Designing an antibody against a bacterial metallophosphoesterase

A lone tryptophan sits on a helix in a glutamate-rich patch of our target, a bacterial metallophosphoesterase. Facing this patch of helices and loops is an antibody Fv. Every structure and binding outcome here comes from computation, and none from measurement.

Target sequence: MVLYFLDSNSYAPPSVGGYAWIQHDQILWYRETARALREENGAPLPALAFFHIPLPEYEEVWATQPCRGHKNEPVCCPRLNTGFFAALWEEGDVMGTFVGHDHINDYEGTLYGIRLCYGRATGYQTYGQEGFLRGARIIRCREGERDFRTWLRLEDGSIVLHPPLHQPQGVREGRLKP

Starting antibody: VH: DVQLQESGPSLVKPSQTLSLTCSVTGDSVTSHSTSWIRKFPGNRLEYMGFVSKSGKTNYNPSLKSRISITRDTSKNQYYLDLNSVTTEDTATYYCANDRMAYWGQGTLVTVSA VL: DIVLTQSPATLSVTPGNSVSLSCRASQSVQRGLHWYQQKSHESPRLLIKYMSELESGIPSRFSGSGSGTDFTLSINSVETEDFGMYFCQQAFVTNQTFGGGTKLEIK

Modelled complex:
Amino acid sequence: MVLYFLDSNSYAPPSVGGYAWIQHDQILWYRETARALREENGAPLPALAFFHIPLPEYEEVWATQPCRGHKNEPVCCPRLNTGFFAALWEEGDVMGTFVGHDHINDYEGTLYGIRLCYGRATGYQTYGQEGFLRGARIIRCREGERDFRTWLRLEDGSIVLHPPLHQPQGVREGRLKP
Amino acid sequence: DVQLQESGPSLVKPSQTLSLTCSVTGDSVTSHSTSWIRKFPGNRLEYMGFVSKSGKTNYNPSLKSRISITRDTSKNQYYLDLNSVTTEDTATYYCANDRMAYWGQGTLVTVSA
Amino acid sequence: DIVLTQSPATLSVTPGNSVSLSCRASQSVQRGLHWYQQKSHESPRLLIKYMSELESGIPSRFSGSGSGTDFTLSINSVETEDFGMYFCQQAFVTNQTFGGGTKLEIK
């Protein structure tokens, strides 16, 4: 089991504005690390990735796939998509990503075989929403399995095992053209 | 310019240990991983195991009690040992360098009394 | 074990025609599926890695596609040099496995 932790706490340049993105050197580091581990073990190791600012693909998964949980605010993601999700898909080791930043979002959904998950706000210094308790996302992995289970534990001691289902409207197919 | 070549006995008696050598030229055994694969009569391929660049091994669970893959970095060679063979172990044995996708020529080993 | 089922077992084709070879995995292997060619008296040769990536030096008439459990190797305009055995392989988990092969032969 591999846990990747990436730093996303820099701001975008003023000419772009908004949130910083996973940088090219971080993506290269990820690719090289994933490839080295795959070569060492003869197959990709099951992995999880943790970073603060959600990827633009968090909007796509909500718009196009069944999701479980709440989207109570827009996905606050970078204006420039640097292709980290594509790298994850191509390397094939990461089973799920876990992000924060959007404190009143806690949904998860699967996009091209990768689970995109929000956590829950745990700190007291940040904004929230009345009736939307602080908490943590619990992740359980078992040795030898290429899978994980996840649920929410709230500050009142309650556990959310079956978050509400979000069903998007249909997705258009066949967008590739010659 | 990398080449792999299997060598060893072509005939082994049942219950004996099958021992094969994979010789590498044009590159170091510490620069790549190498796998052992066998092809049975009837064209079925079986992954046997591999050894990584650092010397870590992984074995097919069906062979785990009988197989050993080792290497000698000074001779630039990989070794396959398969204990307690039966006629069902008759196959063409290959070593392959997964990073470069190169296979040796293969060596036929017959297990017969 | 992840079982790979190749079909058909034998495929007869006239040179110049196009063909598709199937490989079905018993569980998802994502992109971790590779295709090999083996001609008589030769060692296997890697054609396609990671479902759809053409190996260097392999003719562009070969292509691969798939969806995690169902994979296809396509040969556009088969040439006489293409006849032989074709194998799929998964290296998505450490216990790698091969398909049973498809023999491509002249019609």
């Amino acid at each position: 089991m591999v846990l990747y932790f990436l730093d996303s706490n820099s701001y975008a340049p003023p000419s772009v504005g908004g949130y910083a993105w996973i940088q090219h050197d971080q993506i290269l580091w990820y690719r090289e690390t994933a490839r080295a581990l795959r070569e060492e073990n003869g197959a990709p190791l099951p992995a999880l990735a943790f970073f603060h600012i959600p990827l633009p693909e968090y909007e796509e998964v909500w718009a196009t796939q069944p999701c479980r949980g709440h989207k109570n605010e827009p996905v606050c993601c970078p204006r420039l998509n640097t292709g980290f999700f594509a790298a994850l898909w191509e390397e094939g080791d990461v089973m799920g990503t876990f992000v924060g930043h959007d404190h009143i979002n806690d949904y998860e959904g699967t996009l091209y075989g990768i689970r995109l998950c929000y956590g829950r706000a745990t700190g007291y210094q940040t904004y929230g929403q009345e009736g939307f308790l602080r908490g943590a996302r619990i992740i359980r992995c078992r040795e030898g399995e290429r899978d994980f289970r996840t649920w929410l534990r709230l500050e009142d001691g309650s556990i959310v095992l079956h978050p509400p289902l979000h069903q998007p409207q249909g997705v258009r197919e066949g967008r590739l053209k010659p | 310019d990398v080449q792999l070549q299997e060598s060893g006995p072509s005939l082994v008696k049942p219950s004996q240990t099958l021992s094969l050598t994979c010789s590498v030229t044009g590159d170091s055994v510490t620069s790549h991983s190498t796998s052992w694969i066998r092809k049975f009569p009837g064209n079925r391929l079986e992954y046997m195991g591999f050894v990584s660049k650092s010397g870590k091994t992984n074995y097919n669970p069906s062979l785990k009690s009988r197989i050993s893959i080792t290497r000698d970095t000074s001779k630039n060679q990989y070794y396959l040992d398969l204990n307690s063979v039966t006629t069902e172990d008759t196959a063409t044995y290959y070593c392959a360098n997964d990073r470069m996708a190169y296979w040796g020529q293969g060596t036929l080993v017959t297990v017969s009394a | 074990d992840i079982v790979l089922t190749q079909s058909p077992a034998t495929l007869s084709v006239t040179p110049g025609n196009s063909v598709s070879l199937s490989c079905r995995a018993s569980q998802s292997v994502q992109r971790g599926l590779h295709w090999y060619q083996q001609k008589s008296h030769e060692s296997p040769r890697l054609l396609i890695k990671y479902m759809s990536e053409l190996e260097s030096g392999i003719p562009s008439r070969f292509s691969g596609s798939g969806s995690g459990t169902d994979f296809t190797l396509s040969i556009n305009s088969v040439e006489t040099e293409d006849f032989g055995m074709y194998f799929c392989q998964q290296a998505f988990v450490t216990n790698q496995t091969f398909g049973g092969g498809t023999k491509l032969e002249i019609k």

Numbering runs sequentially along each chain shown. Antibody residues are marked heavy-chain or light-chain, and all others belong to the target. At the outset, the heavy chain meets the stretch from Glu39 to Gly42, while the light chain reaches Arg38, Gly42, Trp89, Glu90 and Arg146. Each design is built on the running best, initially the starting antibody, and compared with it.

1. What happens with heavy-chain S54R+K56W and light-chain Q96N? Heavy-chain Ser54 hydrogen-bonds to Glu40, heavy-chain Lys56 rests against Glu40 and bonds to Asn41, and light-chain Gln96 bonds to the Gly42 backbone. Computed binding goes down sharply. No reliable pose emerges, so there are no new contacts to read. Disturbing several hydrogen bonds at once may be the cause.

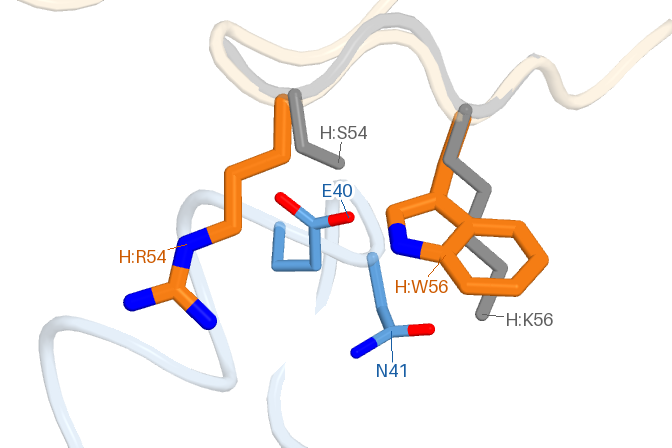
Heavy-chain S54R+K56W overlaid on the earlier pose near Glu40 and Asn41, with old side chains gray, new ones orange and target residues blue. Here and below, any dashes link polar atoms that lie close in one sampled model; the text goes by what most predictions agree on, which may be fewer bonds.

2. How does heavy-chain S52F fare alongside light-chain A91P? Heavy-chain Ser52, in CDR-H2, sits against Glu40 and hydrogen-bonds to it, while light-chain Ala91, in CDR-L3, grazes Gly42, Ala43 and Pro44. The design is far inferior by the score, and its placement is uncertain. Phenylalanine replaces a hydroxyl with bulk, and proline constrains the backbone, so either could be responsible.

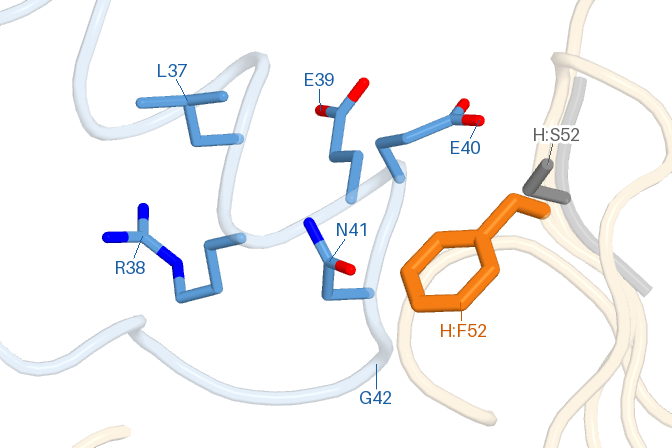
Heavy-chain S52F overlaid on the earlier pose, beside the target stretch from Leu37 to Gly42.

3. What about heavy-chain K56F with light-chain A91S+V93L? Heavy-chain Lys56 contacts Glu40 and Asn41, light-chain Ala91 skims the loop from Gly42 to Pro44, and light-chain Val93 just reaches Ala43. The combination is predicted to impair binding severely, again without a dependable pose. Phenylalanine cannot reproduce the lysine's hydrogen bond to Asn41, although the other mutations may contribute.

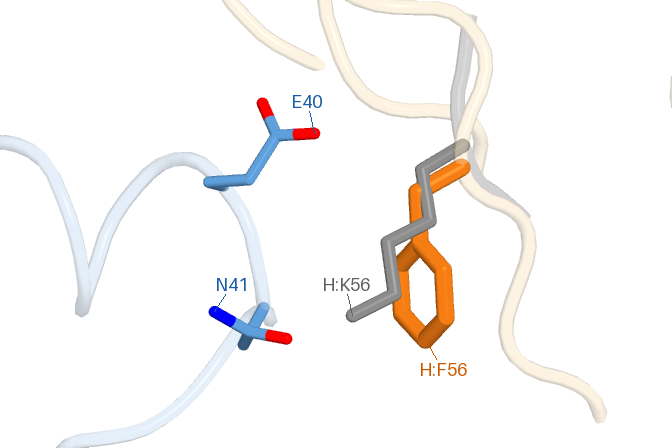
Heavy-chain K56F superimposed on the earlier pose, with Glu40 and Asn41.

4. Suppose the mutations all fall in CDR-H2, as heavy-chain F50N+S54R+K56H? Heavy-chain Phe50 lies against Glu40, Asn41 and Gly42, while heavy-chain Ser54 and Lys56 hydrogen-bond to Glu40 and Asn41, respectively. The modelled interface deteriorates greatly, and the antibody cannot be placed with confidence. Plausibly, the loop cannot absorb losing an aromatic surface while its polar contacts also change.

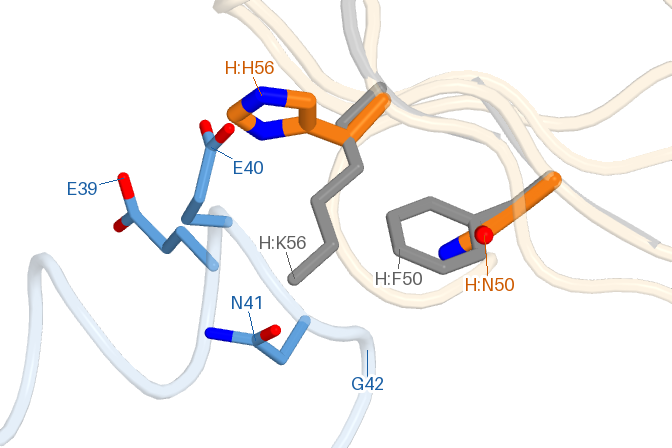
Heavy-chain F50N+K56H laid over the earlier pose, near Glu39, Glu40, Asn41 and Gly42.

5. What does light-chain A91F do alone? The alanine makes only glancing contact with Gly42, Ala43 and Pro44. Computed binding goes down. The phenylalanine touches the same residues just as faintly, so its extra size brings no real packing. The ring may be awkward to accommodate, but the contacts themselves do not explain the loss.

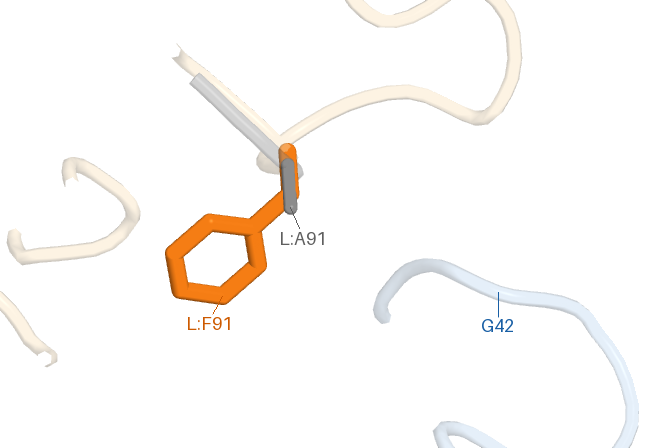
Light-chain A91F beside Gly42 of the target.

6. Does heavy-chain T34S make a difference? This CDR-H1 threonine has no lasting contact with the target. The design is about level by the score, and the mutation is not kept. The serine makes no stable contact either. Elsewhere, heavy-chain Lys53 loses its salt bridge to Glu39, which suggests that this particular bridge contributes little.

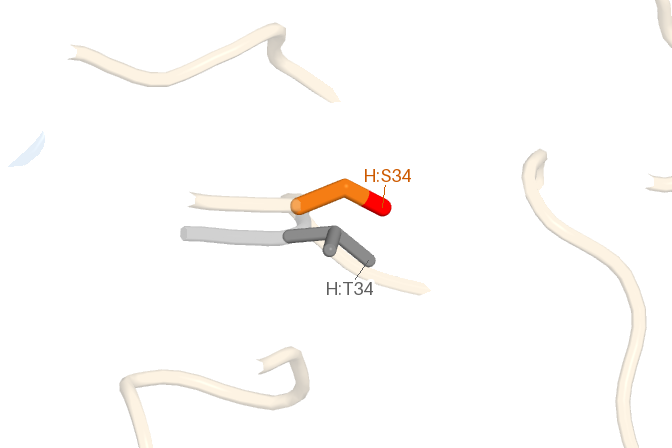
Heavy-chain T34S, with no target residue near enough to draw.

7. Light-chain Phe92 packs against Arg146, so what follows from light-chain F92E? The mutation is predicted to weaken binding. The glutamate keeps the packing and forms a salt bridge with Arg146, but heavy-chain Lys56 no longer packs against Glu40, nor light-chain Arg31 against Glu90. Pairing charges means stripping away some of their water, and the new bridge probably fails to repay that cost and the lost contacts.

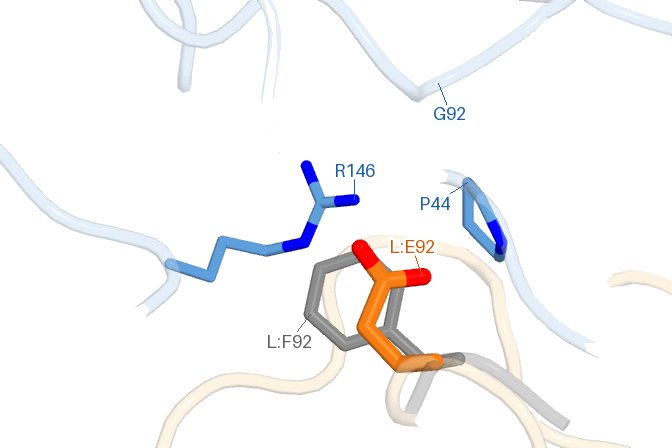
Light-chain F92E with Pro44, Gly92 and Arg146 of the target.

8. What would you expect from heavy-chain S33R+R99E? Heavy-chain Ser33, in CDR-H1, has no regular partner on the target, whereas heavy-chain Arg99, in CDR-H3, forms a salt bridge with Glu39. The modelled interface improves, and this becomes the running best. Heavy-chain Arg33 takes over the bridge, hydrogen-bonds to the Glu39 backbone and packs against Glu39 and Gly42. Heavy-chain Glu99 only brushes Arg38 and Glu39, and heavy-chain Lys56 loses its packing against Glu40. The positive charge seems better placed in its new position, though neither mutation is tested alone.

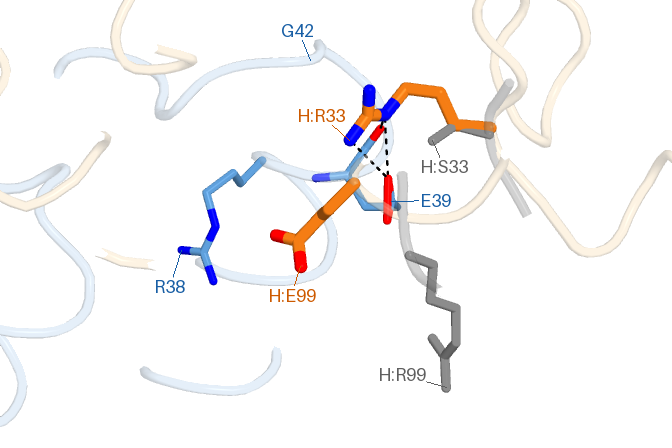
Heavy-chain S33R+R99E with Arg38, Glu39 and Gly42.

9. Where does heavy-chain R33K with light-chain A91F take us? Heavy-chain Arg33 engages Glu39 and Gly42, and light-chain Ala91 lightly touches the loop from Gly42 to Pro44. Computed binding goes down steeply. The lysine scarcely reaches Glu39 and Gly42, the new ring gains nothing, and light-chain Phe92 loses its packing against Pro44. Arginine's broad guanidinium group probably offers more than charge, but light-chain A91F is unfavorable by itself and may share the blame.

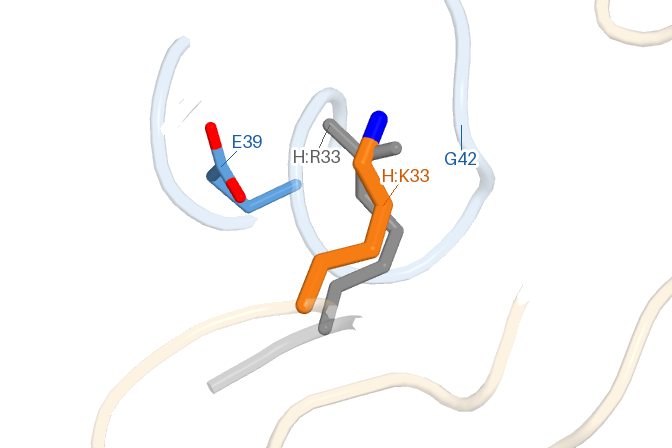
Heavy-chain R33K next to Glu39 and Gly42.

10. And light-chain T94L, where the threonine just grazes Asn41 and Ala43? This mutation is predicted to strengthen binding, and it is carried forward. The leucine packs against Gly42 and Ala43. Those small residues offer backbone and a methyl group, a surface that a longer nonpolar side chain can plausibly cover better than threonine does. As the only mutation, it can take the credit.

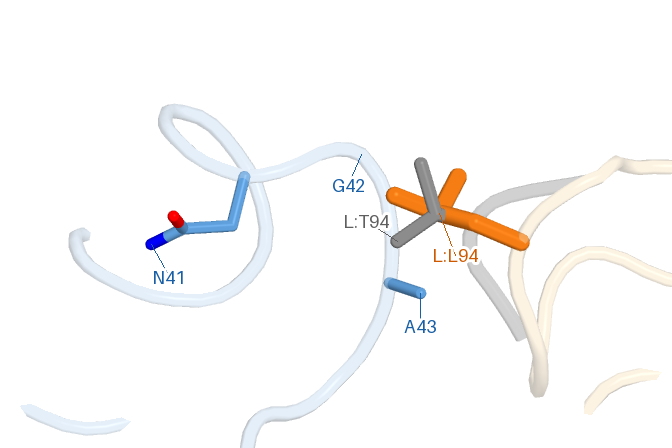
Light-chain T94L alongside Asn41, Gly42 and Ala43.

11. How much does heavy-chain H32Q matter? The histidine makes no consistent contact with the target. Computed binding is essentially unchanged, and the running best stays as it is. The glutamine reaches the edge of Glu39, apparently too lightly to count.

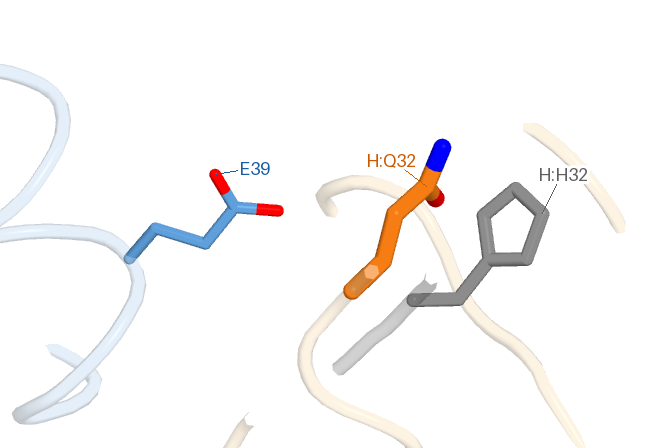
Heavy-chain H32Q near Glu39.

12. What comes of putting tyrosines into CDR-L1 with light-chain Q30Y+R31Y? Light-chain Gln30 brushes Gly92, while light-chain Arg31 lies against Trp89 and Glu90 and hydrogen-bonds to the Glu90 backbone. The modelled interface deteriorates badly. Light-chain Tyr30 packs against Gly92 and light-chain Tyr31 against Glu90 and Glu91, but the backbone bond and the tryptophan contact are gone. Arginine likely suits this mix of aromatic and acidic residues better, although the paired mutations leave that unproven.

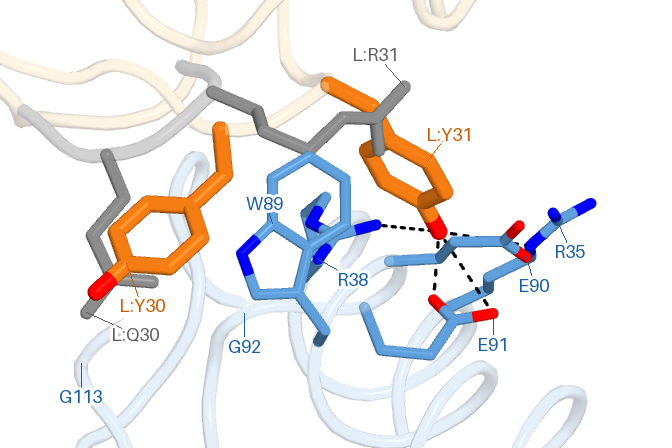
Light-chain Q30Y+R31Y amid target residues including Arg38, Trp89, Glu90, Glu91 and Gly92.

13. What if both side chains grow, as in heavy-chain S54R with light-chain F92W? The serine hydrogen-bonds to Glu40, and the phenylalanine rests on Pro44 and Arg146. By the score, the result is far inferior. Locally it looks attractive: heavy-chain Arg54 forms a salt bridge with Glu40, light-chain Trp92 adds contact with Gly92, and heavy-chain Arg33 and light-chain Leu94 gain some packing. However, heavy-chain Arg33 loses its bridge to Glu39, heavy-chain Phe50 its packing against Gly42, and light-chain Tyr50 its hydrogen bond to Arg38. The larger residues may shift the fit at the expense of more valuable contacts.

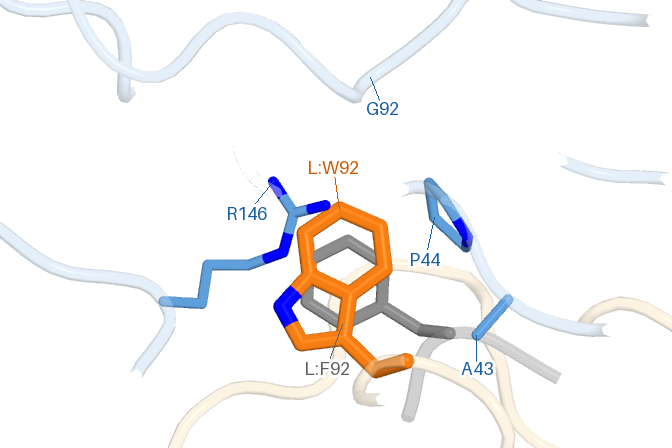
Light-chain F92W with Ala43, Pro44, Gly92 and Arg146 of the target.

14. How does the pair heavy-chain S54R+K56D behave? In the running best, heavy-chain Ser54 hydrogen-bonds to Glu40, which heavy-chain Lys56 touches only lightly. The pair is predicted to impair binding. The arginine lies against Glu40 without a hydrogen bond or salt bridge, and the aspartate brings a negative charge close to that same glutamate. Repulsion and the lost bond are both reasonable explanations.

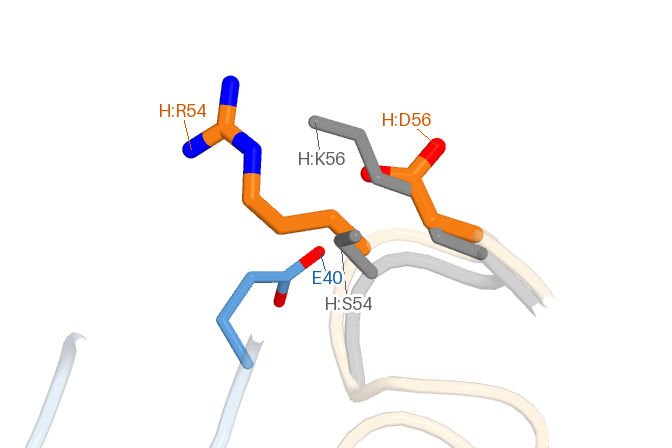
Heavy-chain S54R+K56D around Glu40.

15. What do you predict for heavy-chain T30S with light-chain G32F+A91S? Neither heavy-chain Thr30 nor light-chain Gly32 keeps contact with the target, and light-chain Ala91 skims Gly42, Ala43 and Pro44. Computed binding goes up, and all three mutations enter the running best. Light-chain Phe32 packs against Arg38, Pro44, Glu91 and Gly92, while the serines add no contacts. The ring probably fills a vacant space between the two target segments, though its contribution is not isolated.

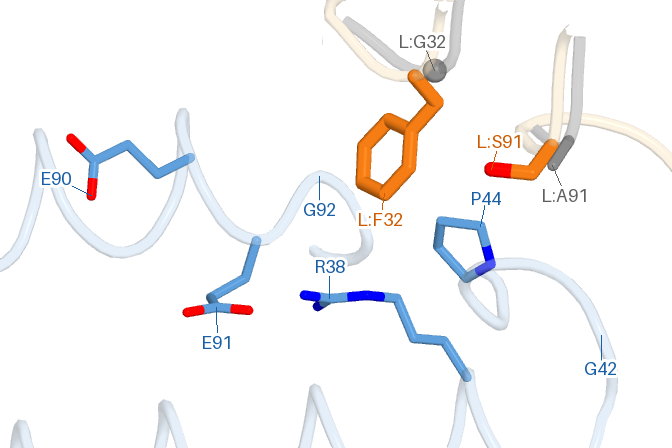
Light-chain G32F+A91S with Arg38, Gly42, Pro44, Glu90, Glu91 and Gly92 of the target.

16. What does a proline in CDR-L3 do, through light-chain N95P? The asparagine has no persistent target contact. Predicted binding holds roughly steady, and the mutation is left behind. The proline also stays clear of the target. Heavy-chain Lys56 loses its hydrogen bond to Asn41, so that bond appears dispensable here and may not by itself explain the earlier losses at that position.

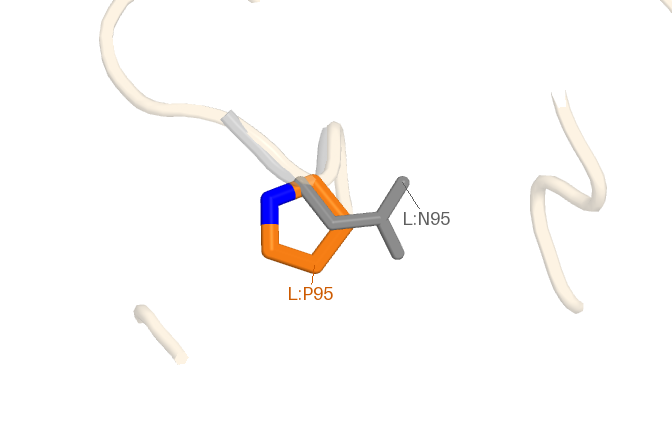
Light-chain N95P, with no target residue within drawing range.

17. What is the effect of heavy-chain F50Y with light-chain F32A? Heavy-chain Phe50 covers Asn41 and Gly42, and light-chain Phe32 sits among Arg38, Pro44, Glu91 and Gly92. The design is predicted to weaken binding greatly. The alanine loses all the ring's contacts, while the tyrosine bonds to the Asn41 backbone but gives up Gly42. Light-chain Leu94 trades Gly42 and Ala43 for Asn41, light-chain Arg31 loses packing against Glu90, and light-chain Tyr50 gains it against Arg38. This fits an important role for light-chain Phe32, although the added hydroxyl could also disturb the fit.

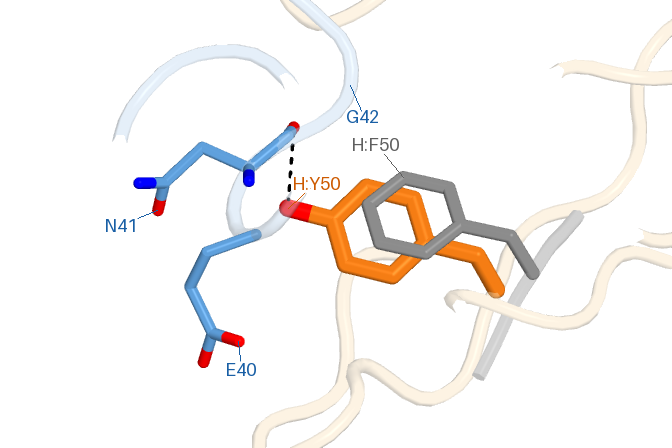
Heavy-chain F50Y beside Glu40, Asn41 and Gly42.

The overall best is design 15, which carries heavy-chain T30S+S33R+R99E and light-chain G32F+A91S+T94L. It is far superior to the starting antibody by the score, and its interface is predicted with confidence.

Final antibody: VH: DVQLQESGPSLVKPSQTLSLTCSVTGDSVSSHRTSWIRKFPGNRLEYMGFVSKSGKTNYNPSLKSRISITRDTSKNQYYLDLNSVTTEDTATYYCANDEMAYWGQGTLVTVSA VL: DIVLTQSPATLSVTPGNSVSLSCRASQSVQRFLHWYQQKSHESPRLLIKYMSELESGIPSRFSGSGSGTDFTLSINSVETEDFGMYFCQQSFVLNQTFGGGTKLEIK

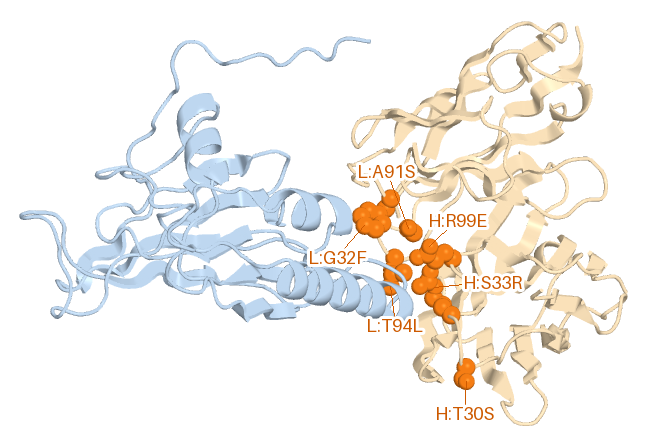
The whole final complex, with the target pale blue, the antibody pale orange and side chains that differ from the start as orange spheres.

So what does this target want? At the acidic helix end, the predictions favor heavy-chain Arg33, engaging both the side chain and backbone of Glu39, and small hydroxyl residues, heavy-chain Ser52 and Ser54, at Glu40. Along the adjoining loop they favor nonpolar cover from heavy-chain Phe50 and light-chain Leu94, with light-chain Gln96 bonding to the Gly42 backbone. Beyond it they favor light-chain Phe32 between the target segments, light-chain Phe92 against Pro44 and Arg146, and light-chain Arg31 against Trp89 and Glu90. Many of these preferences rest on combined mutations, and the best design still leaves like charges close together: heavy-chain Glu99 near Glu39, and light-chain Arg31 near Arg38.

The predictions disfavor designs that put bulky residues in place of those CDR-H2 serines, an acid beside Glu40, or phenylalanine at light-chain position 91. They also caution against adding a salt bridge at the cost of existing contacts. The designs they reward build new contacts from positions that had little or no hold on the target, while leaving most of the interface intact.